# Mutating a minibinder against a JAB domain protein

The target is a JAB domain-containing protein from Thermaceae.

Target sequence: MRLCVRKGAWRAMWDDARARAPEEAVGLLVGRRGCAEAAWPLANASPHPLVHYFADPGELLQALRRADAEGLEVLALYHSHPAGRPRPSERDRAEASWRVPYVILGLPEGRARAYLLPEGEEVEIRVEP

Starting binder sequence: GKSVVARYKGYFKIVKEYIKKQYPNEDYKEAIKEFLNIKIKYMPPEMTEEELKEMVKEILEEEEQ

The predicted pose of the binder on its target:
């Protein structure tokens, strides 16, 4: 499996993650024809946002409504590890509830990797113009 | 399988509690149903619609008691 992300969406996702540091960012990658065209940041409603994410359910519901209305698909969920590696934590695995790839941004390394969770299979990311 | 169902139950229980606290004037039961109806296309294929509906019913019924 491969995850396609347009360069603009890739930059927007990273911009969000860097702006939210030291808190974890969370958001959606959305697009058409299997390629993410936009990154949609969501509020991190976790009571412990420095080490945990929880997408605000109200914002997430509104984002899903918008995707349907605009003919967009959710292609990935992203979140950041401001002090950690681009790898799923035990909590990320335990709380996984999406069948789409999870893109994890490790800010210290400056690297993003994608996984199918909870199984942990890595998904190749292709960034396209 | 059964571990997938348990993960979704856990997630929706957390979402339920969040909506009750942060959106106290909203009908959280309807919000949960709508959330599931939209999210169903992003859920694992091994769950049937009947299993999903029963899961939501179970979560909401814990509050009715």
């Amino acid at each position: 499996m491969r995850l396609c992300v347009r360069k603009g969406a890739w930059r927007a996702m990273w911009d969000d993650a860097r702006a939210r540091a030291p808190e974890e960012a969370v958001g959606l990658l959305v697009g058409r024809r299997g390629c993410a065209e936009a990154a949609w940041p969501l509020a991190n409603a976790s009571p412990h946002p420095l080490v945990h994410y929880f997408a605000d359910p109200g914002e997430l519901l509104q984002a899903l409504r918008r995707a349907d209305a605009e003919g967009l698909e959710v292609l990935a969920l992203y979140h950041s590890h401001p002090a950690g590696r681009p790898r799923p934590s035990e909590r990320d695995r335990a709380e996984a509830s999406w069948r789409v790839p999870y893109v994890i941004l490790g800010l210290p390394e400056g690297r993003a990797r994608a996984y199918l969770l909870p199984e942990g299979e890595e998904v190749e990311i292709r960034v396209e113009p | 399988g059964k571990s997938v169902v348990a993960r979704y139950k856990g997630y929706f229980k957390i979402v339920k509690e969040y909506i009750k606290k942060q959106y106290p004037n909203e009908d959280y039961k309807e919000a949960i149903k709508e959330f599931l109806n939209i999210k169903i296309k992003y859920m694992p294929p091994e769950m049937t619609e009947e299993e999903l509906k029963e899961m939501v019913k179970e979560i909401l019924e814990e509050e009715e008691q």

All structures and binding outcomes described here are computed predictions, not measurements.

## 1. Y8Q and I19L

With Y8Q and I19L in the binder's first helix, predicted binding is stronger than for the starting design. Glutamine keeps tyrosine's hydrogen bond to the backbone of target S97, and leucine, like isoleucine, rests against target P57. Nearby, binder Y18 moves its hydrogen bond from target D56 to the backbone of target A45, while binder Q22 replaces Y23 as a partner for D56. This rearrangement may help, but neither mutation can be credited alone. Both carry forward.

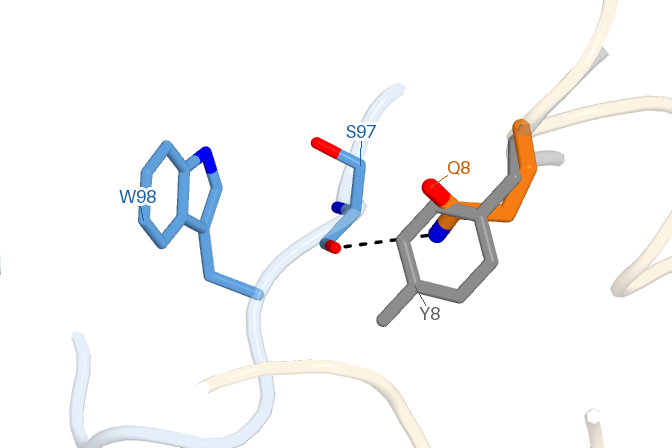
Y8Q beside target S97 and W98, with the old side chain gray, the new one orange and target residues blue. Only one of the repeated predictions is pictured each time, with dashes for its possible hydrogen bonds; only those that persist from model to model count as bonds in the text.

## 2. I14K and M43Y

Adding I14K and M43Y is predicted to boost binding. In the first helix, lysine preserves isoleucine's contact with target F54. In the loop after the second helix, methionine only grazes target S97 and R99, whereas tyrosine lies against target V74 and W98 and hydrogen-bonds to the V74 backbone. A broad ring with a polar tip plausibly suits this patch, though its contribution is not isolated. This mutant becomes the best design so far.

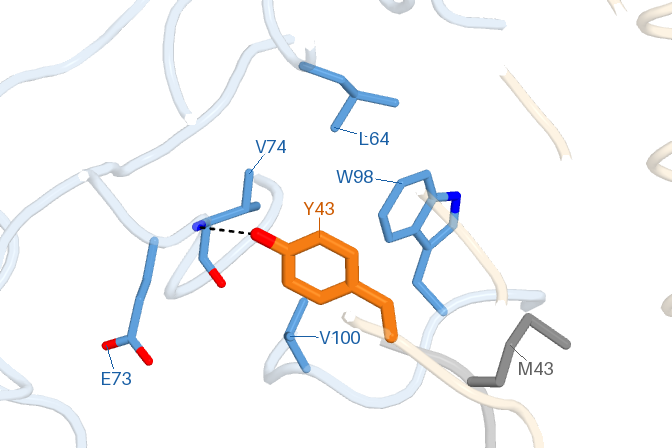
M43Y near target L64, E73, V74, W98 and V100, with the old binder overlaid on the new pose.

## 3. Y28G

Y28G, in the second helix, makes predicted binding much weaker and is discarded. Neither residue has a steady contact with the target, although elsewhere binder Y11 loses target W98 and other contacts shift. Glycine removes a large side chain and favors helices poorly, so the cost may arise within the binder's own fold.

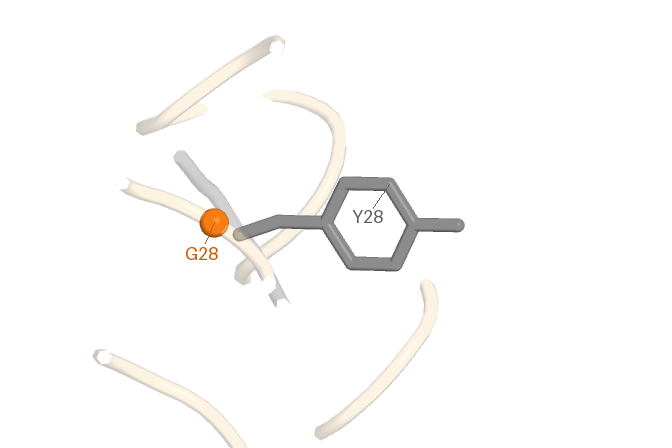
Y28G, with no target residue near enough to show.

## 4. K39S

Predicted binding is stronger with K39S, which is kept. This second-helix lysine hydrogen-bonds to the backbone of target S97 and leans on target W98, while serine merely brushes target L64 and W98. Its neighbors gain, however: binder F35 meets target P57, binder I38 meets target D68, and binder Y42 bonds to the backbone of target V74. A smaller side chain may let the helix settle more comfortably.

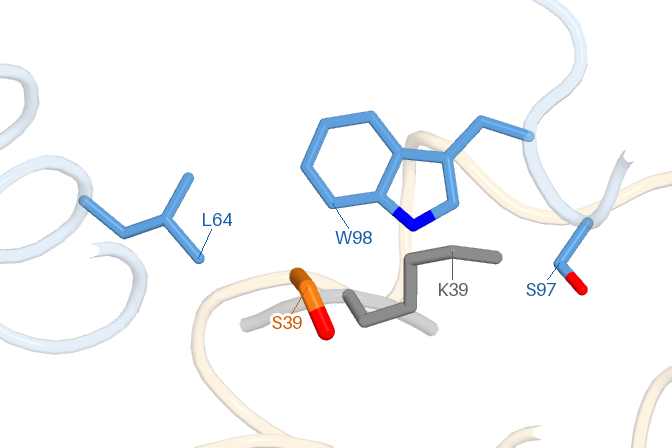
K39S with target L64, S97 and W98.

## 5. Y23H and E34M

Together, Y23H and E34M are predicted to diminish binding sharply, and neither is retained. Binder loop position 23 has little contact with the target in either form. In the second helix, methionine keeps glutamate's contact with target L61 but, being uncharged, cannot keep the salt bridge to target R65. That loss is a likely contributor, though Y23H may share the blame.

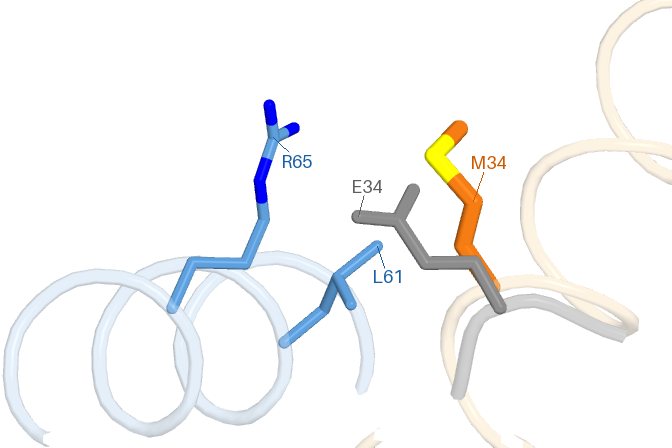
E34M next to target L61 and R65.

## 6. L36F

The L36F mutant has far weaker predicted binding than the best design so far and is dropped. Neither side chain at this second-helix position steadily touches the target, yet binder Q8 loses its hold on target S97. The bulkier ring might disturb how the helices fit together; direct contacts do not explain the result.

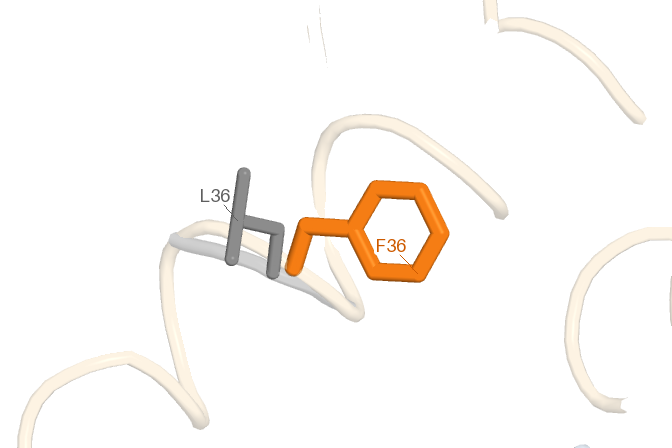
L36F, with no target residue within drawing range.

## 7. A6K and I38L

Combining A6K with I38L strengthens predicted binding, and both carry forward. Binder position 6, in the first helix, has no lasting target contact before or after. In the second helix, leucine touches the same target residues as isoleucine: L64, R65 and D68. Around it, binder F35 and S39 now sit against target L64, and binder E34 lies against target R65. Leucine's different branching may allow a snugger fit, but an effect of A6K cannot be excluded.

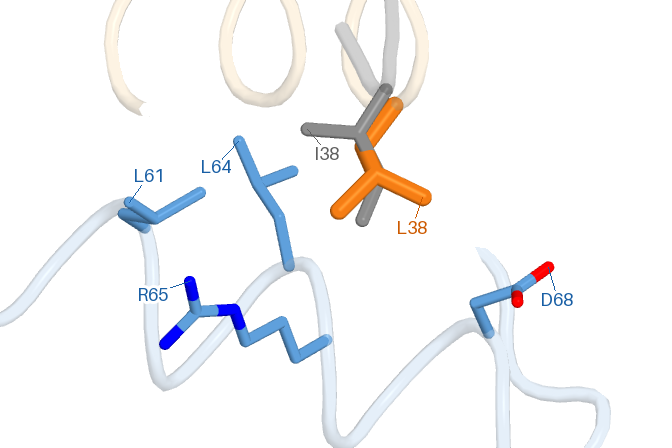
I38L among target L61, L64, R65 and D68.

## 8. Y11Q and Y42E

Predicted binding becomes much weaker with Y11Q and Y42E, so both are rejected. In the best design so far, first-helix Y11 covers target F54 and S97. Second-helix Y42 nestles against target V74 and W98 and hydrogen-bonds to the target backbone at V74 and R99. The mutant cannot be placed reliably on the target, so its contacts are unknown. Losing aromatic surface on both helices is a reasonable explanation.

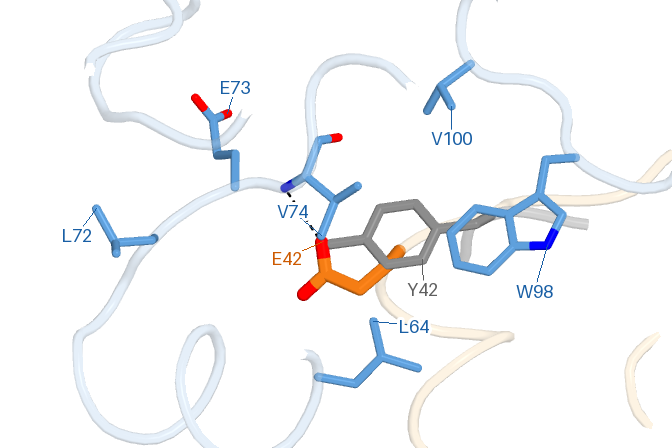
Y42E with target L64, L72, E73, V74, W98 and V100.

## 9. E34Y and F35W

E34Y with F35W is predicted to diminish binding greatly and is set aside. Before mutation, binder E34 pairs with target R65, and binder F35 fits against the hydrophobic target residues P57, L60, L61 and L64. No dependable bound arrangement emerges afterward. Tyrosine lacks the charge for the salt bridge and tryptophan may be too large, but these effects cannot be separated.

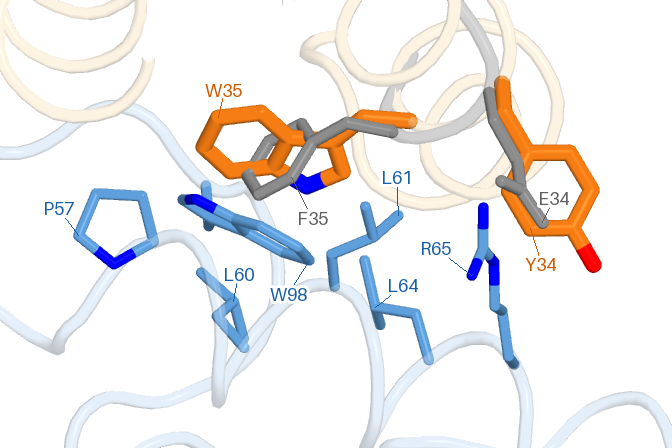
F35W and E34Y with target P57, L60, L61, L64, R65 and W98.

## 10. F35L and L38F

The F35L and L38F mutant has weaker predicted binding and is not kept. It effectively moves an aromatic ring one turn along the second helix. Binder L35 still touches target L60 and L61 but misses P57 and L64, while binder F38 reaches only the residues leucine already does. The ring appears more useful at position 35.

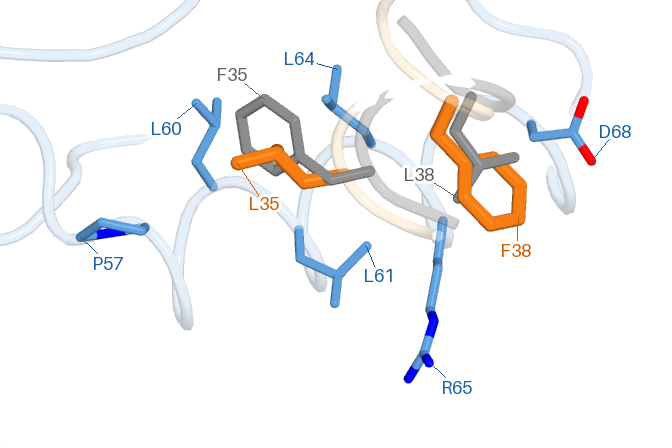
L38F and F35L beside target P57, L60, L61, L64, R65 and D68.

## 11. Y42D and P44I

Introducing Y42D and P44I leaves predicted binding far weaker, and the best design so far stands. Aspartate keeps none of tyrosine's contacts with target V74, W98 and R99. In the following loop, isoleucine touches target W98 where proline touches R99. As in mutant 8, a shorter acidic residue seems a poor substitute for binder Y42, although both mutants include a second mutation.

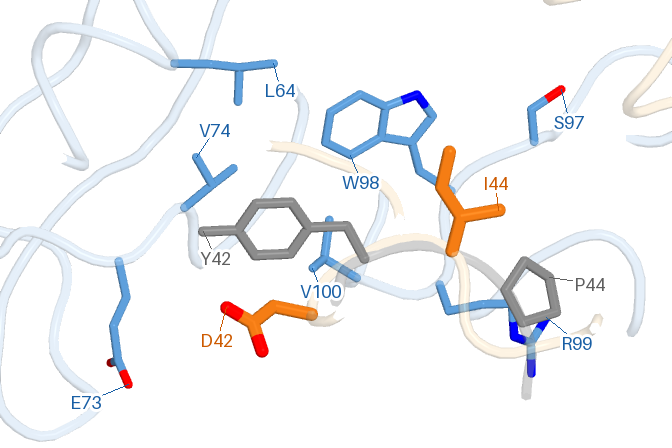
Y42D and P44I with target L64, E73, V74, S97, W98, R99 and V100.

## 12. K14T and Y18H

Predicted binding is essentially unchanged by K14T and Y18H, which are not adopted. Threonine maintains the contact with target F54. Histidine stays against target F54 and P57 but gives up tyrosine's contact and hydrogen bond with target A45, while binder R7 gains target E95. These first-helix positions seem tolerant of substitutions that preserve the F54 and P57 contacts.

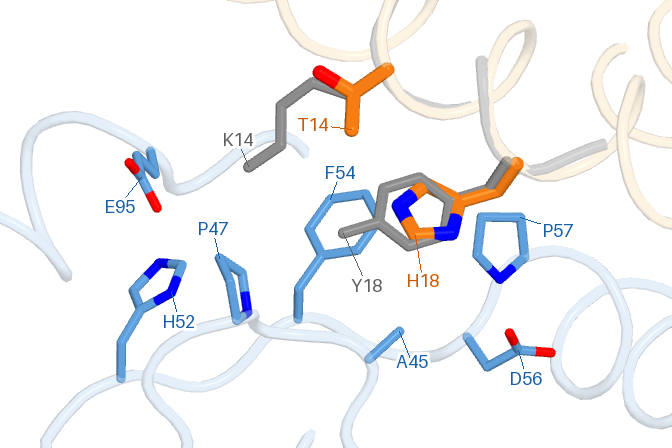
Y18H and K14T near target A45, P47, H52, F54, D56, P57 and E95.

## 13. V15W and K41Y

V15W and K41Y are together predicted to diminish binding and are discarded. In the first helix, valine touches only target P57, whereas tryptophan also reaches F54 and L60. Meanwhile, binder F35 loses target L61 and meets W98, suggesting that the added bulk displaces it. In the second helix, K41Y removes a salt bridge to target E73. The contacts alone cannot say which mutation is responsible.

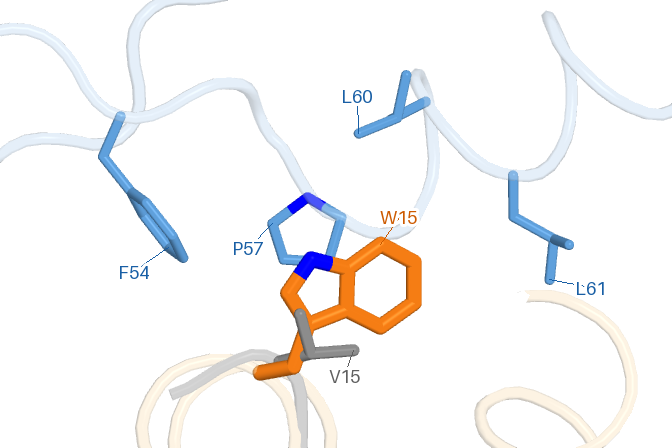
V15W against target F54, P57, L60 and L61.

## 14. F35Y

On its own, F35Y gives weaker predicted binding, so phenylalanine stays. Tyrosine retains target L60, L61 and L64 but loses P57, and binder S39 slips off target L64. The only chemical addition is a hydroxyl, which is probably hard to accommodate in this nonpolar patch.

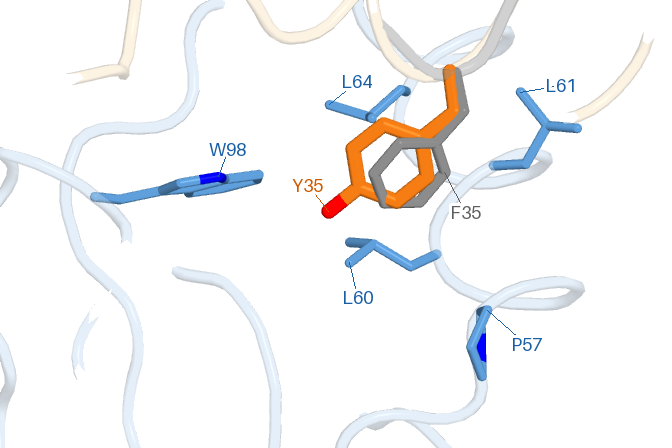
F35Y among target P57, L60, L61, L64 and W98.

## 15. K41H

K41H leaves predicted binding about level and is not carried forward. Lysine's salt bridge to target E73 disappears, histidine finds no steady partner, and binder E46 loses its salt bridge to target R99. These charge pairs apparently add little, perhaps because water competes for them.

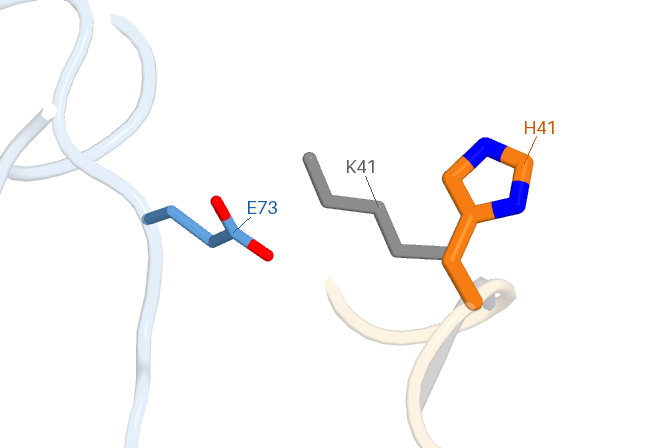
K41H beside target E73.

## 16. K41I

With K41I, predicted binding is again much the same, and lysine remains. Isoleucine loses the bridge to target E73 without forming a contact of its own, while target W98 trades a hydrogen bond with binder Y43 for one with binder Y11. The bridge looks dispensable, which points toward V15W as the liability in mutant 13, although K41Y is never tested alone.

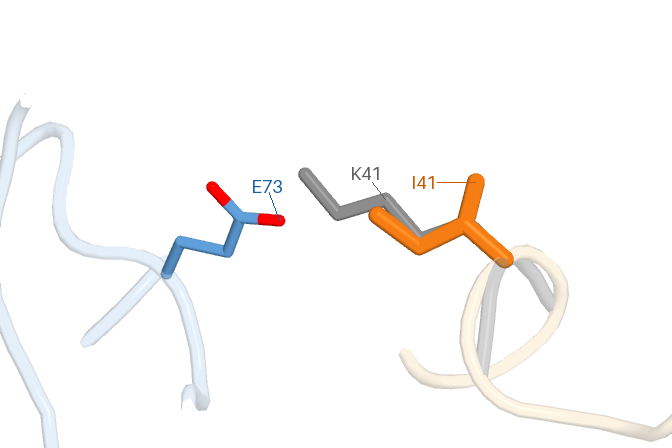
K41I beside target E73.

## The best design and what the target favors

Mutant 7 is the best overall, carrying A6K, Y8Q, I14K, I19L, I38L, K39S and M43Y. Its predicted binding is much stronger than the starting design's, and its interface is modelled with confidence.

Final binder sequence: GKSVVKRQKGYFKKVKEYLKKQYPNEDYKEAIKEFLNLSIKYYPPEMTEEELKEMVKEILEEEEQ

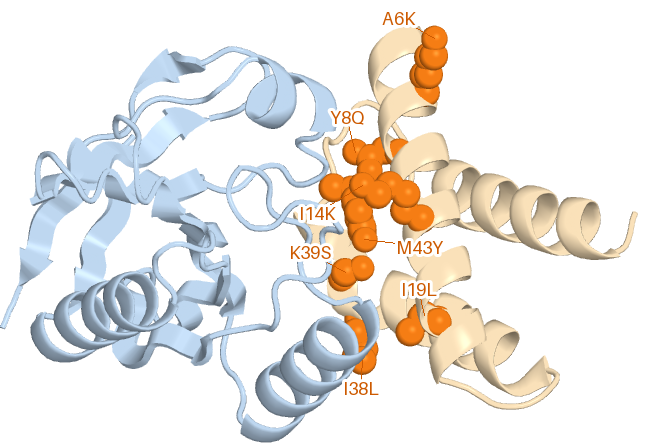
The final complex, with the target pale blue, the binder pale orange and side chains that differ from the start as orange spheres.

The predictions favor closely fitted hydrophobic side chains over target P57, L60, L61 and L64. Binder F35 is central here, and every mutant replacing it fares worse. It is accompanied by modestly sized V15, L19 and L38, and a small serine is preferred to lysine at binder position 39.

They also favor aromatic residues on either side: binder Y42 and Y43 against target W98, and binder Y11 against target F54. Polar support comes from binder Q8 at target S97 and an acidic binder E34 at target R65. The evidence for these positions comes from paired mutations and is less certain. Binder positions 14, 18 and 41 tolerate some variety.

The predictions argue against extra bulk at binder positions 15 and 35, a hydroxyl at 35 and an acidic residue at 42. They also favor keeping binder Y28 and L36, which have no steady target contact but may support the fold that presents the interface.